# Variants of a minibinder against a Rieske domain-containing protein

The target was a Rieske domain-containing protein from unclassified candidate division NC10.

Target sequence: MARLVKVGDINELTPGQGKLVQVDGQDIALFNVNGTYYAMGAVCPHEEGPLHEGEVDGDTIICPWHSYDFNVKTGECSVDSELRVTTYVVKTEGKDLLIEVA

Starting binder sequence: GFTLDDAREAMPGASEALVERFHRAVLEQMRLLLGMSEAEFERREAEVFERYASPADLAALGGRVKRALRRGETDIDAIVRDHLERIIEAHR

Co-folded model of the target and the binder:
Amino acid sequence: MARLVKVGDINELTPGQGKLVQVDGQDIALFNVNGTYYAMGAVCPHEEGPLHEGEVDGDTIICPWHSYDFNVKTGECSVDSELRVTTYVVKTEGKDLLIEVA
Amino acid sequence: GFTLDDAREAMPGASEALVERFHRAVLEQMRLLLGMSEAEFERREAEVFERYASPADLAALGGRVKRALRRGETDIDAIVRDHLERIIEAHR
């Protein structure tokens, strides 16, 4: 059964900014993409680069190590169809940011 | 090796001038980073790209160059060199 975990506040994450959170020992990256919040696994599947430090470019996150990109909605990499990251549902309740986890 | 067509595929939608500039920068910076003469690089180009830079790596680099140019950066050789250094280090 899925549960919601509070991971921060909407004021802590400005547009274009990423943030690392940990839920159940998993590193999850949060992003503010033009006022909409997204979450994905924080470890780049290419060579384990830190996706939470990545550039936000439209709907994609660019890994700072080798510039592999991941779509915030699907987790898919445009340069390698074999690579993807887990995405998580982000909800807001008032000012609270919450991630839905299993 | 890394052909002009490969460079074009790595930079979808880029002008032909940019594709040609990118192609030249990748070949030259790869050669310089590996410390090869022009003659040695010509002989070993296929081996070099097979070992050090997959098509996905080169597409990611193409994207990096396009984004940097959009931000107003102008030194394509430096952008390519910085990125290729990281790729080469990952394969050592």

All structures and binding outcomes described here were computed, and none was measured.

## H83L

With H83L, in binder helix 5, computed binding went up. Both histidine and leucine packed against the target's loop residue His66, so the gain may have come from offering that ring a more hydrophobic partner that is easier to bury. This mutant became the current lead.

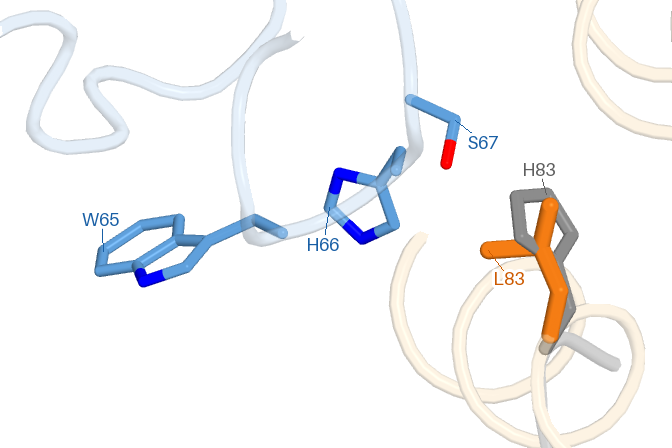
H83L, with the old side chain in gray, the new one in orange, and target Trp65, His66 and Ser67 in blue. Dashes in these pictures mark polar contacts in a single prediction; the discussion ignores those that don't recur across predictions.

## A60I

The helix 4 mutant A60I ranked far lower than the current lead. Binder Ala60 had rested against the target's strand residues Ser67 and Tyr68, and with isoleucine no reliable complex was predicted. A pocket that suited a methyl group probably lacked room for a branched side chain.

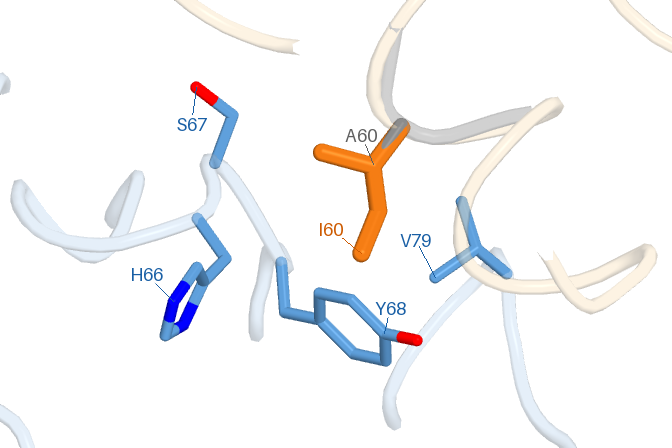
A60I superimposed on the earlier pose, with target His66, Ser67, Tyr68 and Val79.

## A56I

A56I, one turn earlier in helix 4, sent predicted affinity sharply lower. The alanine had packed against target Tyr68 and Val79, whereas the mutant could not be placed with confidence. Although both partners favor hydrophobic contact, isoleucine branches close to the backbone and may have been the wrong shape.

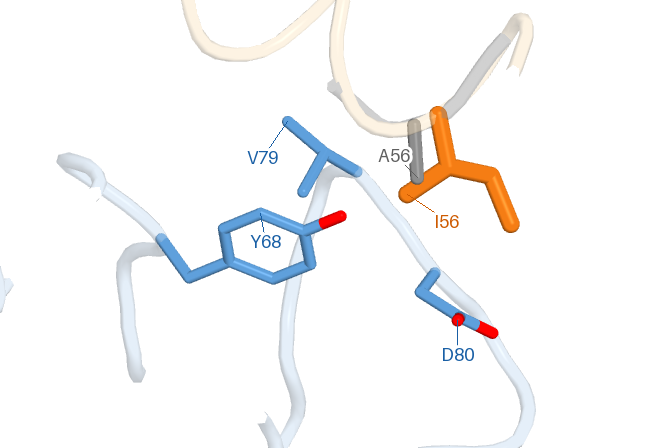
A56I overlaid on the earlier pose, with target Tyr68, Val79 and Asp80.

## L32E and I79V

Combining L32E in helix 2 with I79V in helix 5 gave a mutant that underperformed the current lead in silico. Neither position touched the target consistently, before or after, so the contacts did not explain the loss. Poorer packing within the binder was one possibility.

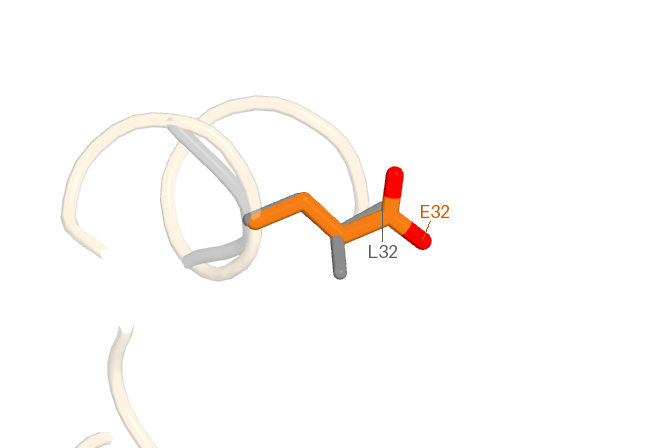
L32E, with no target residue near enough to draw.

## A56L and R86L

When A56L in helix 4 was paired with R86L in helix 5, computed binding went down steeply. In the current lead, Ala56 lay against target Tyr68 and Val79, and Arg86 hydrogen-bonded to the backbone of target Trp65. The mutant had no dependable pose. Crowding at position 56, loss of the donor at position 86, or both could have been responsible.

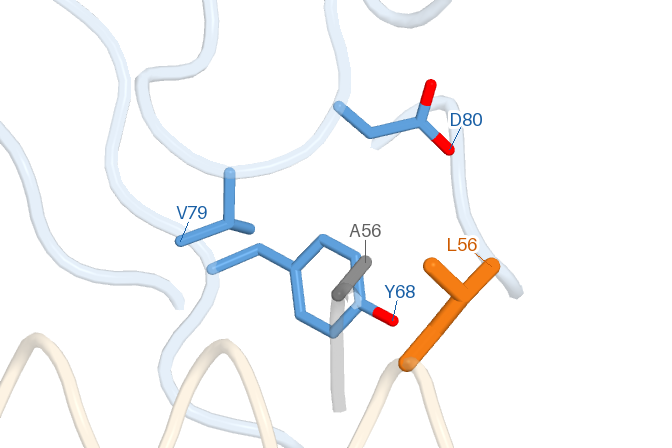
A56L beside target Tyr68, Val79 and Asp80.

## H91Q

H91Q, near the end of helix 5, left the ranking essentially unchanged. Neither side chain made a lasting contact with the target, consistent with a position outside the interface. The edit was not kept.

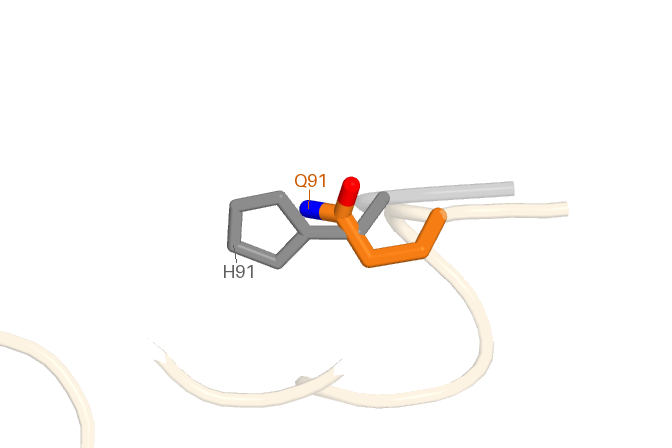
H91Q, with no target residue within drawing range.

## R86P

For R86P, predicted affinity was much lower. Binder Arg86 had donated a hydrogen bond to the backbone of target Trp65, and no trustworthy complex emerged with proline. Proline cannot supply that bond and tends to break helices, so it may also have distorted helix 5.

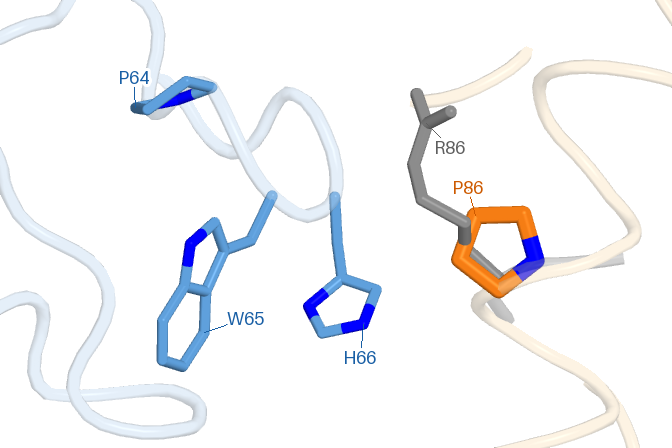
R86P placed on the earlier pose, with target Pro64, Trp65 and His66.

## A56R

The A56R mutant underperformed the current lead by a wide margin in silico. Alanine's packing against target Tyr68 and Val79 gave way to an uncertain binding mode. Target Asp80 offered an opposite charge nearby, but the long arginine side chain may have been too hard to accommodate.

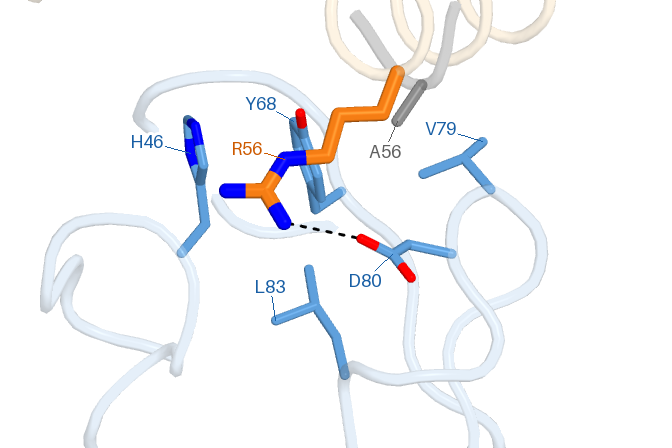
A56R among target His46, Tyr68, Val79, Asp80 and Leu83.

## R67Y

R67Y, farther along helix 4, ranked far lower than the current lead. Binder Arg67 had leaned on the target's strand residue Ile62, and the tyrosine mutant found no well-defined position on the target. Arginine can bend its aliphatic stem over a hydrophobic neighbor while leaving its charge in water, a fit that a rigid ring probably could not copy.

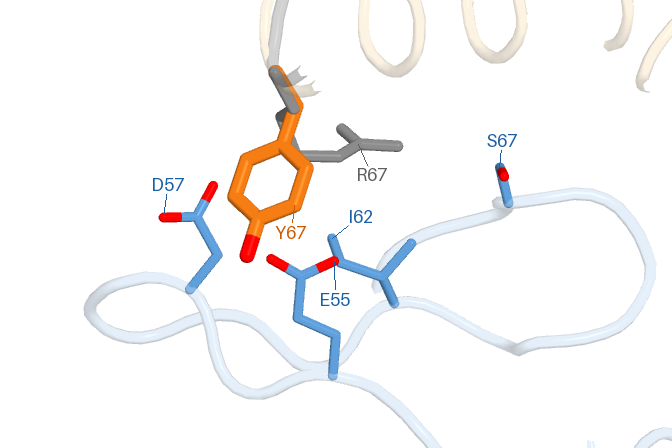
R67Y laid onto the earlier pose, with target Glu55, Asp57, Ile62 and Ser67.

## A56Q and A59K

Together, the helix 4 edits A56Q and A59K ranked about level with the current lead and were not adopted. Binder Gln56 kept alanine's contacts with target Tyr68 and Val79 and also reached Asp80, while binder Lys59 packed against Val79 as Ala59 had. Size alone therefore seemed not to govern position 56: a flexible, neutral side chain could fit, at least alongside Lys59. Opposing effects of the two edits could not be excluded.

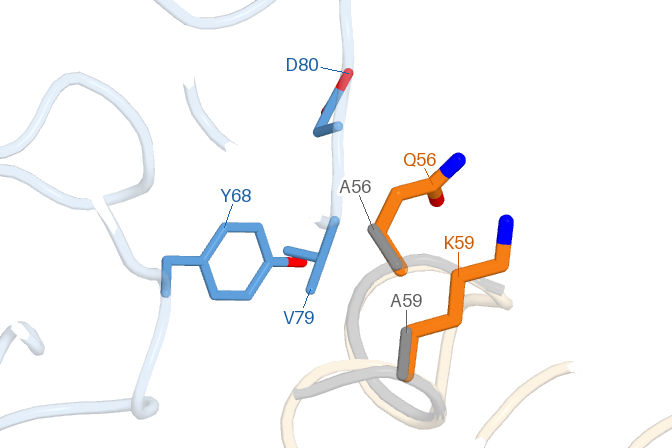
A56Q and A59K, with target Tyr68, Val79 and Asp80.

## R64H

The helix 4 mutant R64H outperformed the current lead in silico. Arginine and histidine each only grazed target Ser67, so the contacts offered no clear reason for the gain. One possibility was that a compact, mostly neutral ring sat more comfortably than a long cation at the edge of the interface. The mutant, carrying H83L and R64H, became the current lead.

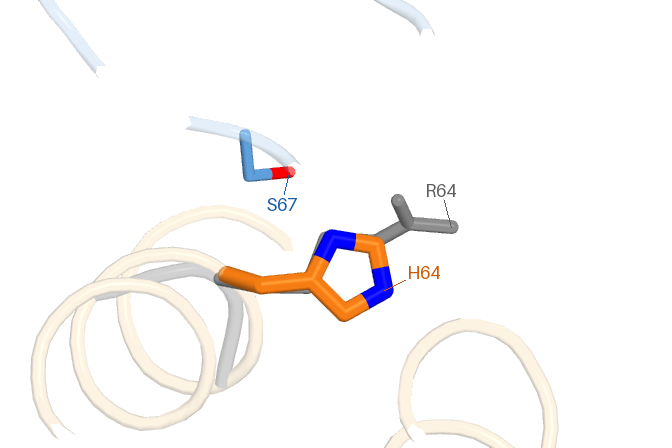
R64H next to target Ser67.

## R67W

With R67W, computed binding went down sharply. Binder Arg67 had lain across target Asp57 and Ile62, but with tryptophan the complex could no longer be predicted reliably. As with tyrosine, a broad aromatic ring appeared to be a poor substitute for a flexible, positively charged chain beside an acidic patch.

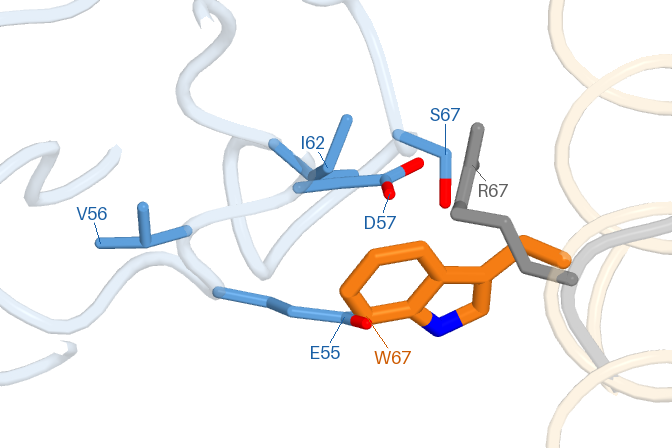
R67W superimposed on the earlier pose, with target Glu55, Val56, Asp57, Ile62 and Ser67.

## I87L

After I87L in helix 5, predicted affinity stayed about the same. Binder Ile87 had only brushed target His66, whereas leucine packed against it. The closer contact brought no evident advantage, and the current lead kept its isoleucine.

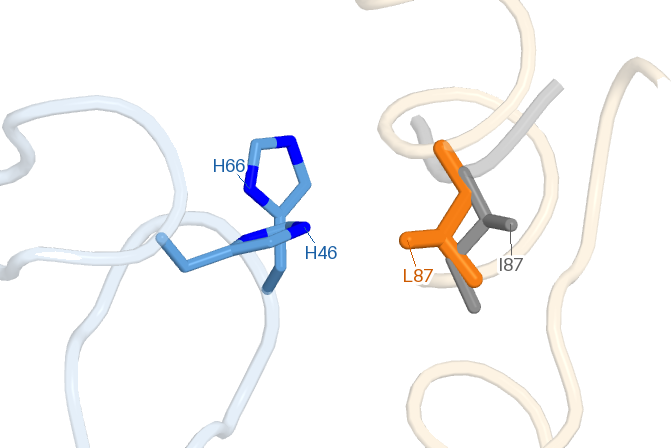
I87L, with target His46 and His66.

## A60V and R70K

A mutant bearing A60V and R70K, both in helix 4, ranked much lower. Binder Ala60 had fitted against target Ser67 and Tyr68, and binder Arg70 had formed a salt bridge with target Asp57. After the edits, the binder's placement was uncertain. Valine is branched like isoleucine, making crowding at position 60 a plausible cause. Lysine retains arginine's charge but differs in reach and hydrogen-bond geometry, so R70K could also have contributed.

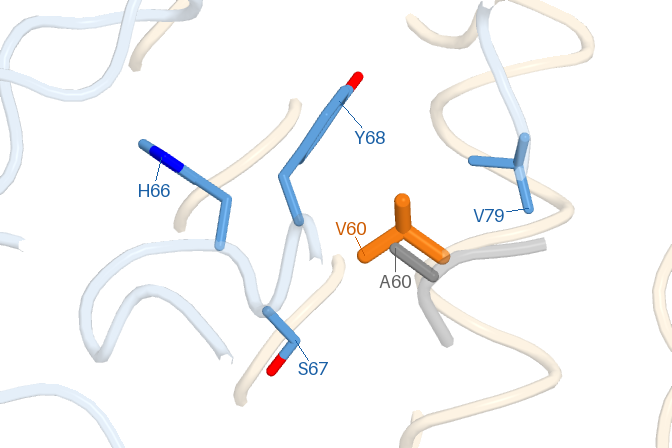
A60V among target His66, Ser67, Tyr68 and Val79.

## L83N

L83N greatly underperformed the current lead in silico. In place of leucine's packing against target His66, binder Asn83 made a hydrogen bond to target Ser67, and elsewhere binder Ala56 lost a contact with target Asp80. The new bond apparently did not repay the loss of nonpolar contact and the cost of drawing an amide out of water. Like H83L, this result suggested a preference for a hydrophobic side chain here.

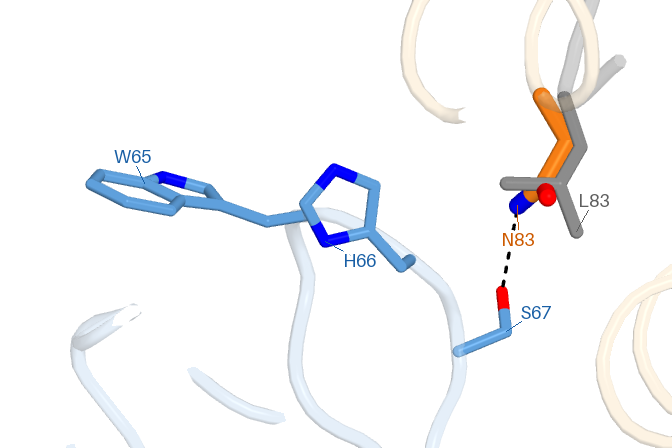
L83N beside target Trp65, His66 and Ser67.

## R67N and L83N

When R67N accompanied L83N, predicted affinity was far lower than that of the current lead. Binder Arg67 had covered target Asp57 and Ile62, and binder Leu83 had met target His66. The double mutant yielded no convincing pose, perhaps because two short amides could not replace those surfaces. Since L83N alone had caused a large drop, the share due to R67N remained unknown.

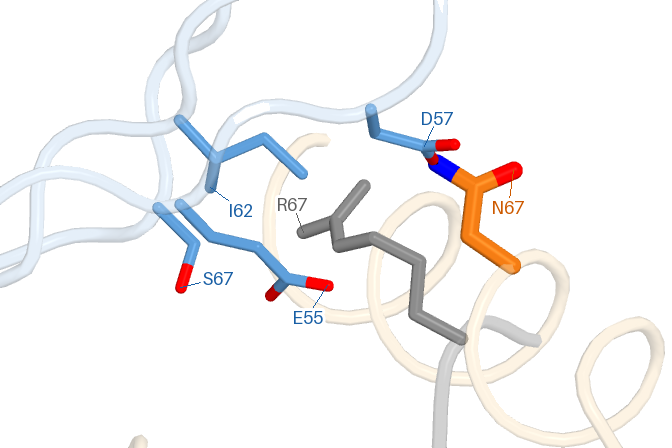
R67N, with target Glu55, Asp57, Ile62 and Ser67.

## A59K and I87V

With A59K in helix 4 and I87V in helix 5, computed binding went up. Binder Lys59 preserved alanine's packing against target Val79, and binder Val87, like isoleucine, made only glancing contact with target His66. The unedited binder Ala60 gained a contact with target Val79, suggesting that helix 4 had settled a little differently against that loop. Neither edit was tested alone, so the gain could be credited only to the pair. Both joined H83L and R64H in the current lead.

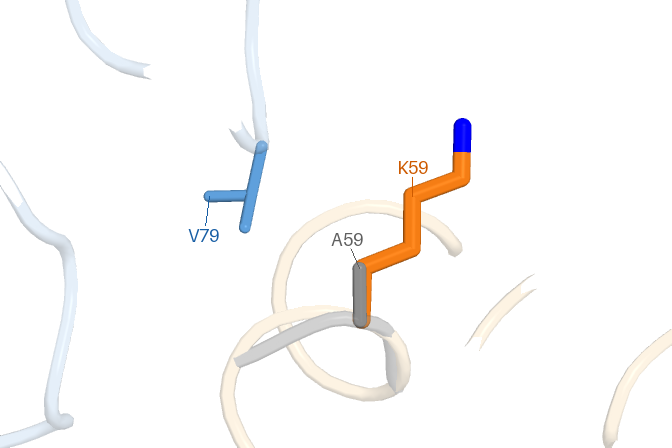
A59K beside target Val79.

## D57H and A90Q

The combination of D57H in helix 4 and A90Q in helix 5 ranked far lower. Binder Asp57 had made two hydrogen bonds with target Tyr68, one involving the backbone, whereas histidine merely packed against target His46 and Tyr68. Binder Gln90 pressed on target His66, which alanine had scarcely reached, and binder Arg86 lost a backbone hydrogen bond to that same residue. Trading directional bonds for packing probably accounted for the decline, although the two edits could not be separated.

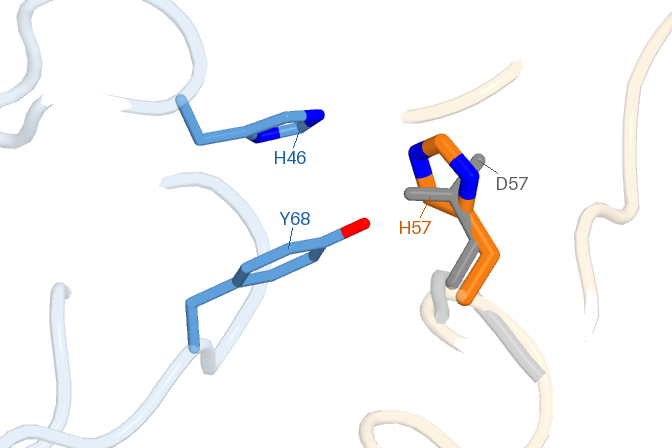
D57H, with target His46 and Tyr68.

## H64Q

For H64Q, predicted affinity was much lower. Glutamine hydrogen-bonded to target Ser67, which binder His64 had only skimmed, and binder Ala90 picked up a contact with target Glu47. These added contacts did not explain the loss. Histidine had now ranked above both arginine and glutamine, perhaps because its compact ring suited this spot better than a flexible chain. The current lead was retained.

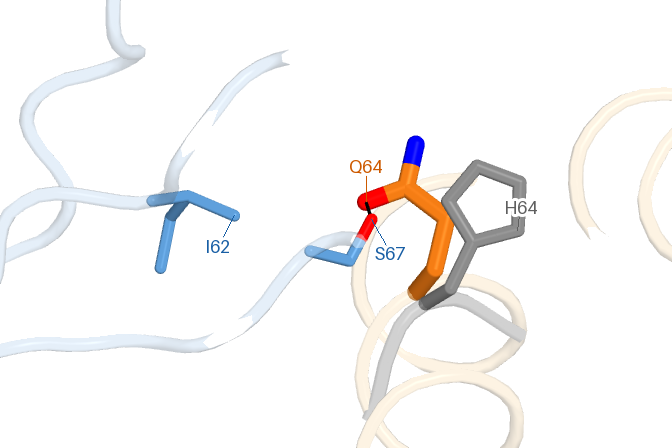
H64Q near target Ile62 and Ser67.

## The final design

The best design overall carried H83L, R64H, A59K and I87V. It ranked far higher than the starting binder, and its interface was predicted with confidence.

Final binder sequence: GFTLDDAREAMPGASEALVERFHRAVLEQMRLLLGMSEAEFERREAEVFERYASPADLKALGGHVKRALRRGETDIDAIVRDLLERVIEAHR

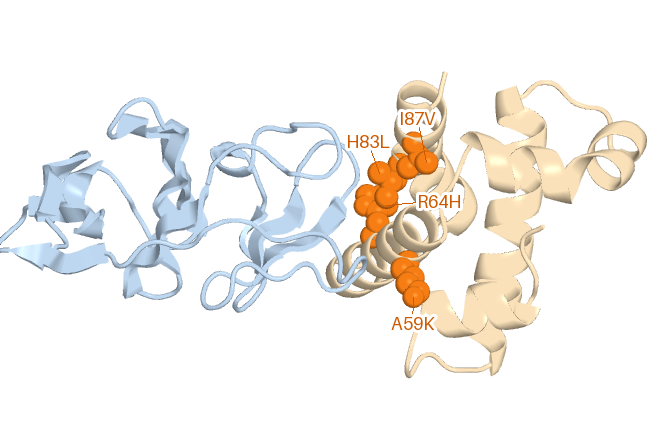
The final complex, with the target in pale blue, the binder in pale orange, and the side chains that differ from the start as orange spheres.

## What the predictions favored

Binder helix 4 carried most of the modelled interface. The predictions favored alanine at position 60, against target Ser67, Tyr68 and Val79, and alanine at position 56, where glutamine was tolerated alongside Lys59. Binder Asp57 supplied hydrogen bonds to target Tyr68, and binder Lys59 lay against target Val79. Farther along, histidine was preferred at position 64 and arginine at position 67, over target Asp57 and Ile62. Binder Arg70 and Arg71 formed salt bridges with target Asp57 and Glu55, respectively, though neither was tested alone.

On helix 5, the predictions favored a hydrophobic leucine at position 83 against target His66, and keeping Arg86 to bond with the target loop at Trp65 and His66. Position 87 accepted several aliphatic side chains.

The choices to avoid, by these predictions, were branched side chains at binder positions 56 and 60, arginine at 56, glutamine at 64, aromatic rings at 67, asparagine at 83 and proline at 86. An extra contact or hydrogen bond was not in itself a sign of higher predicted affinity.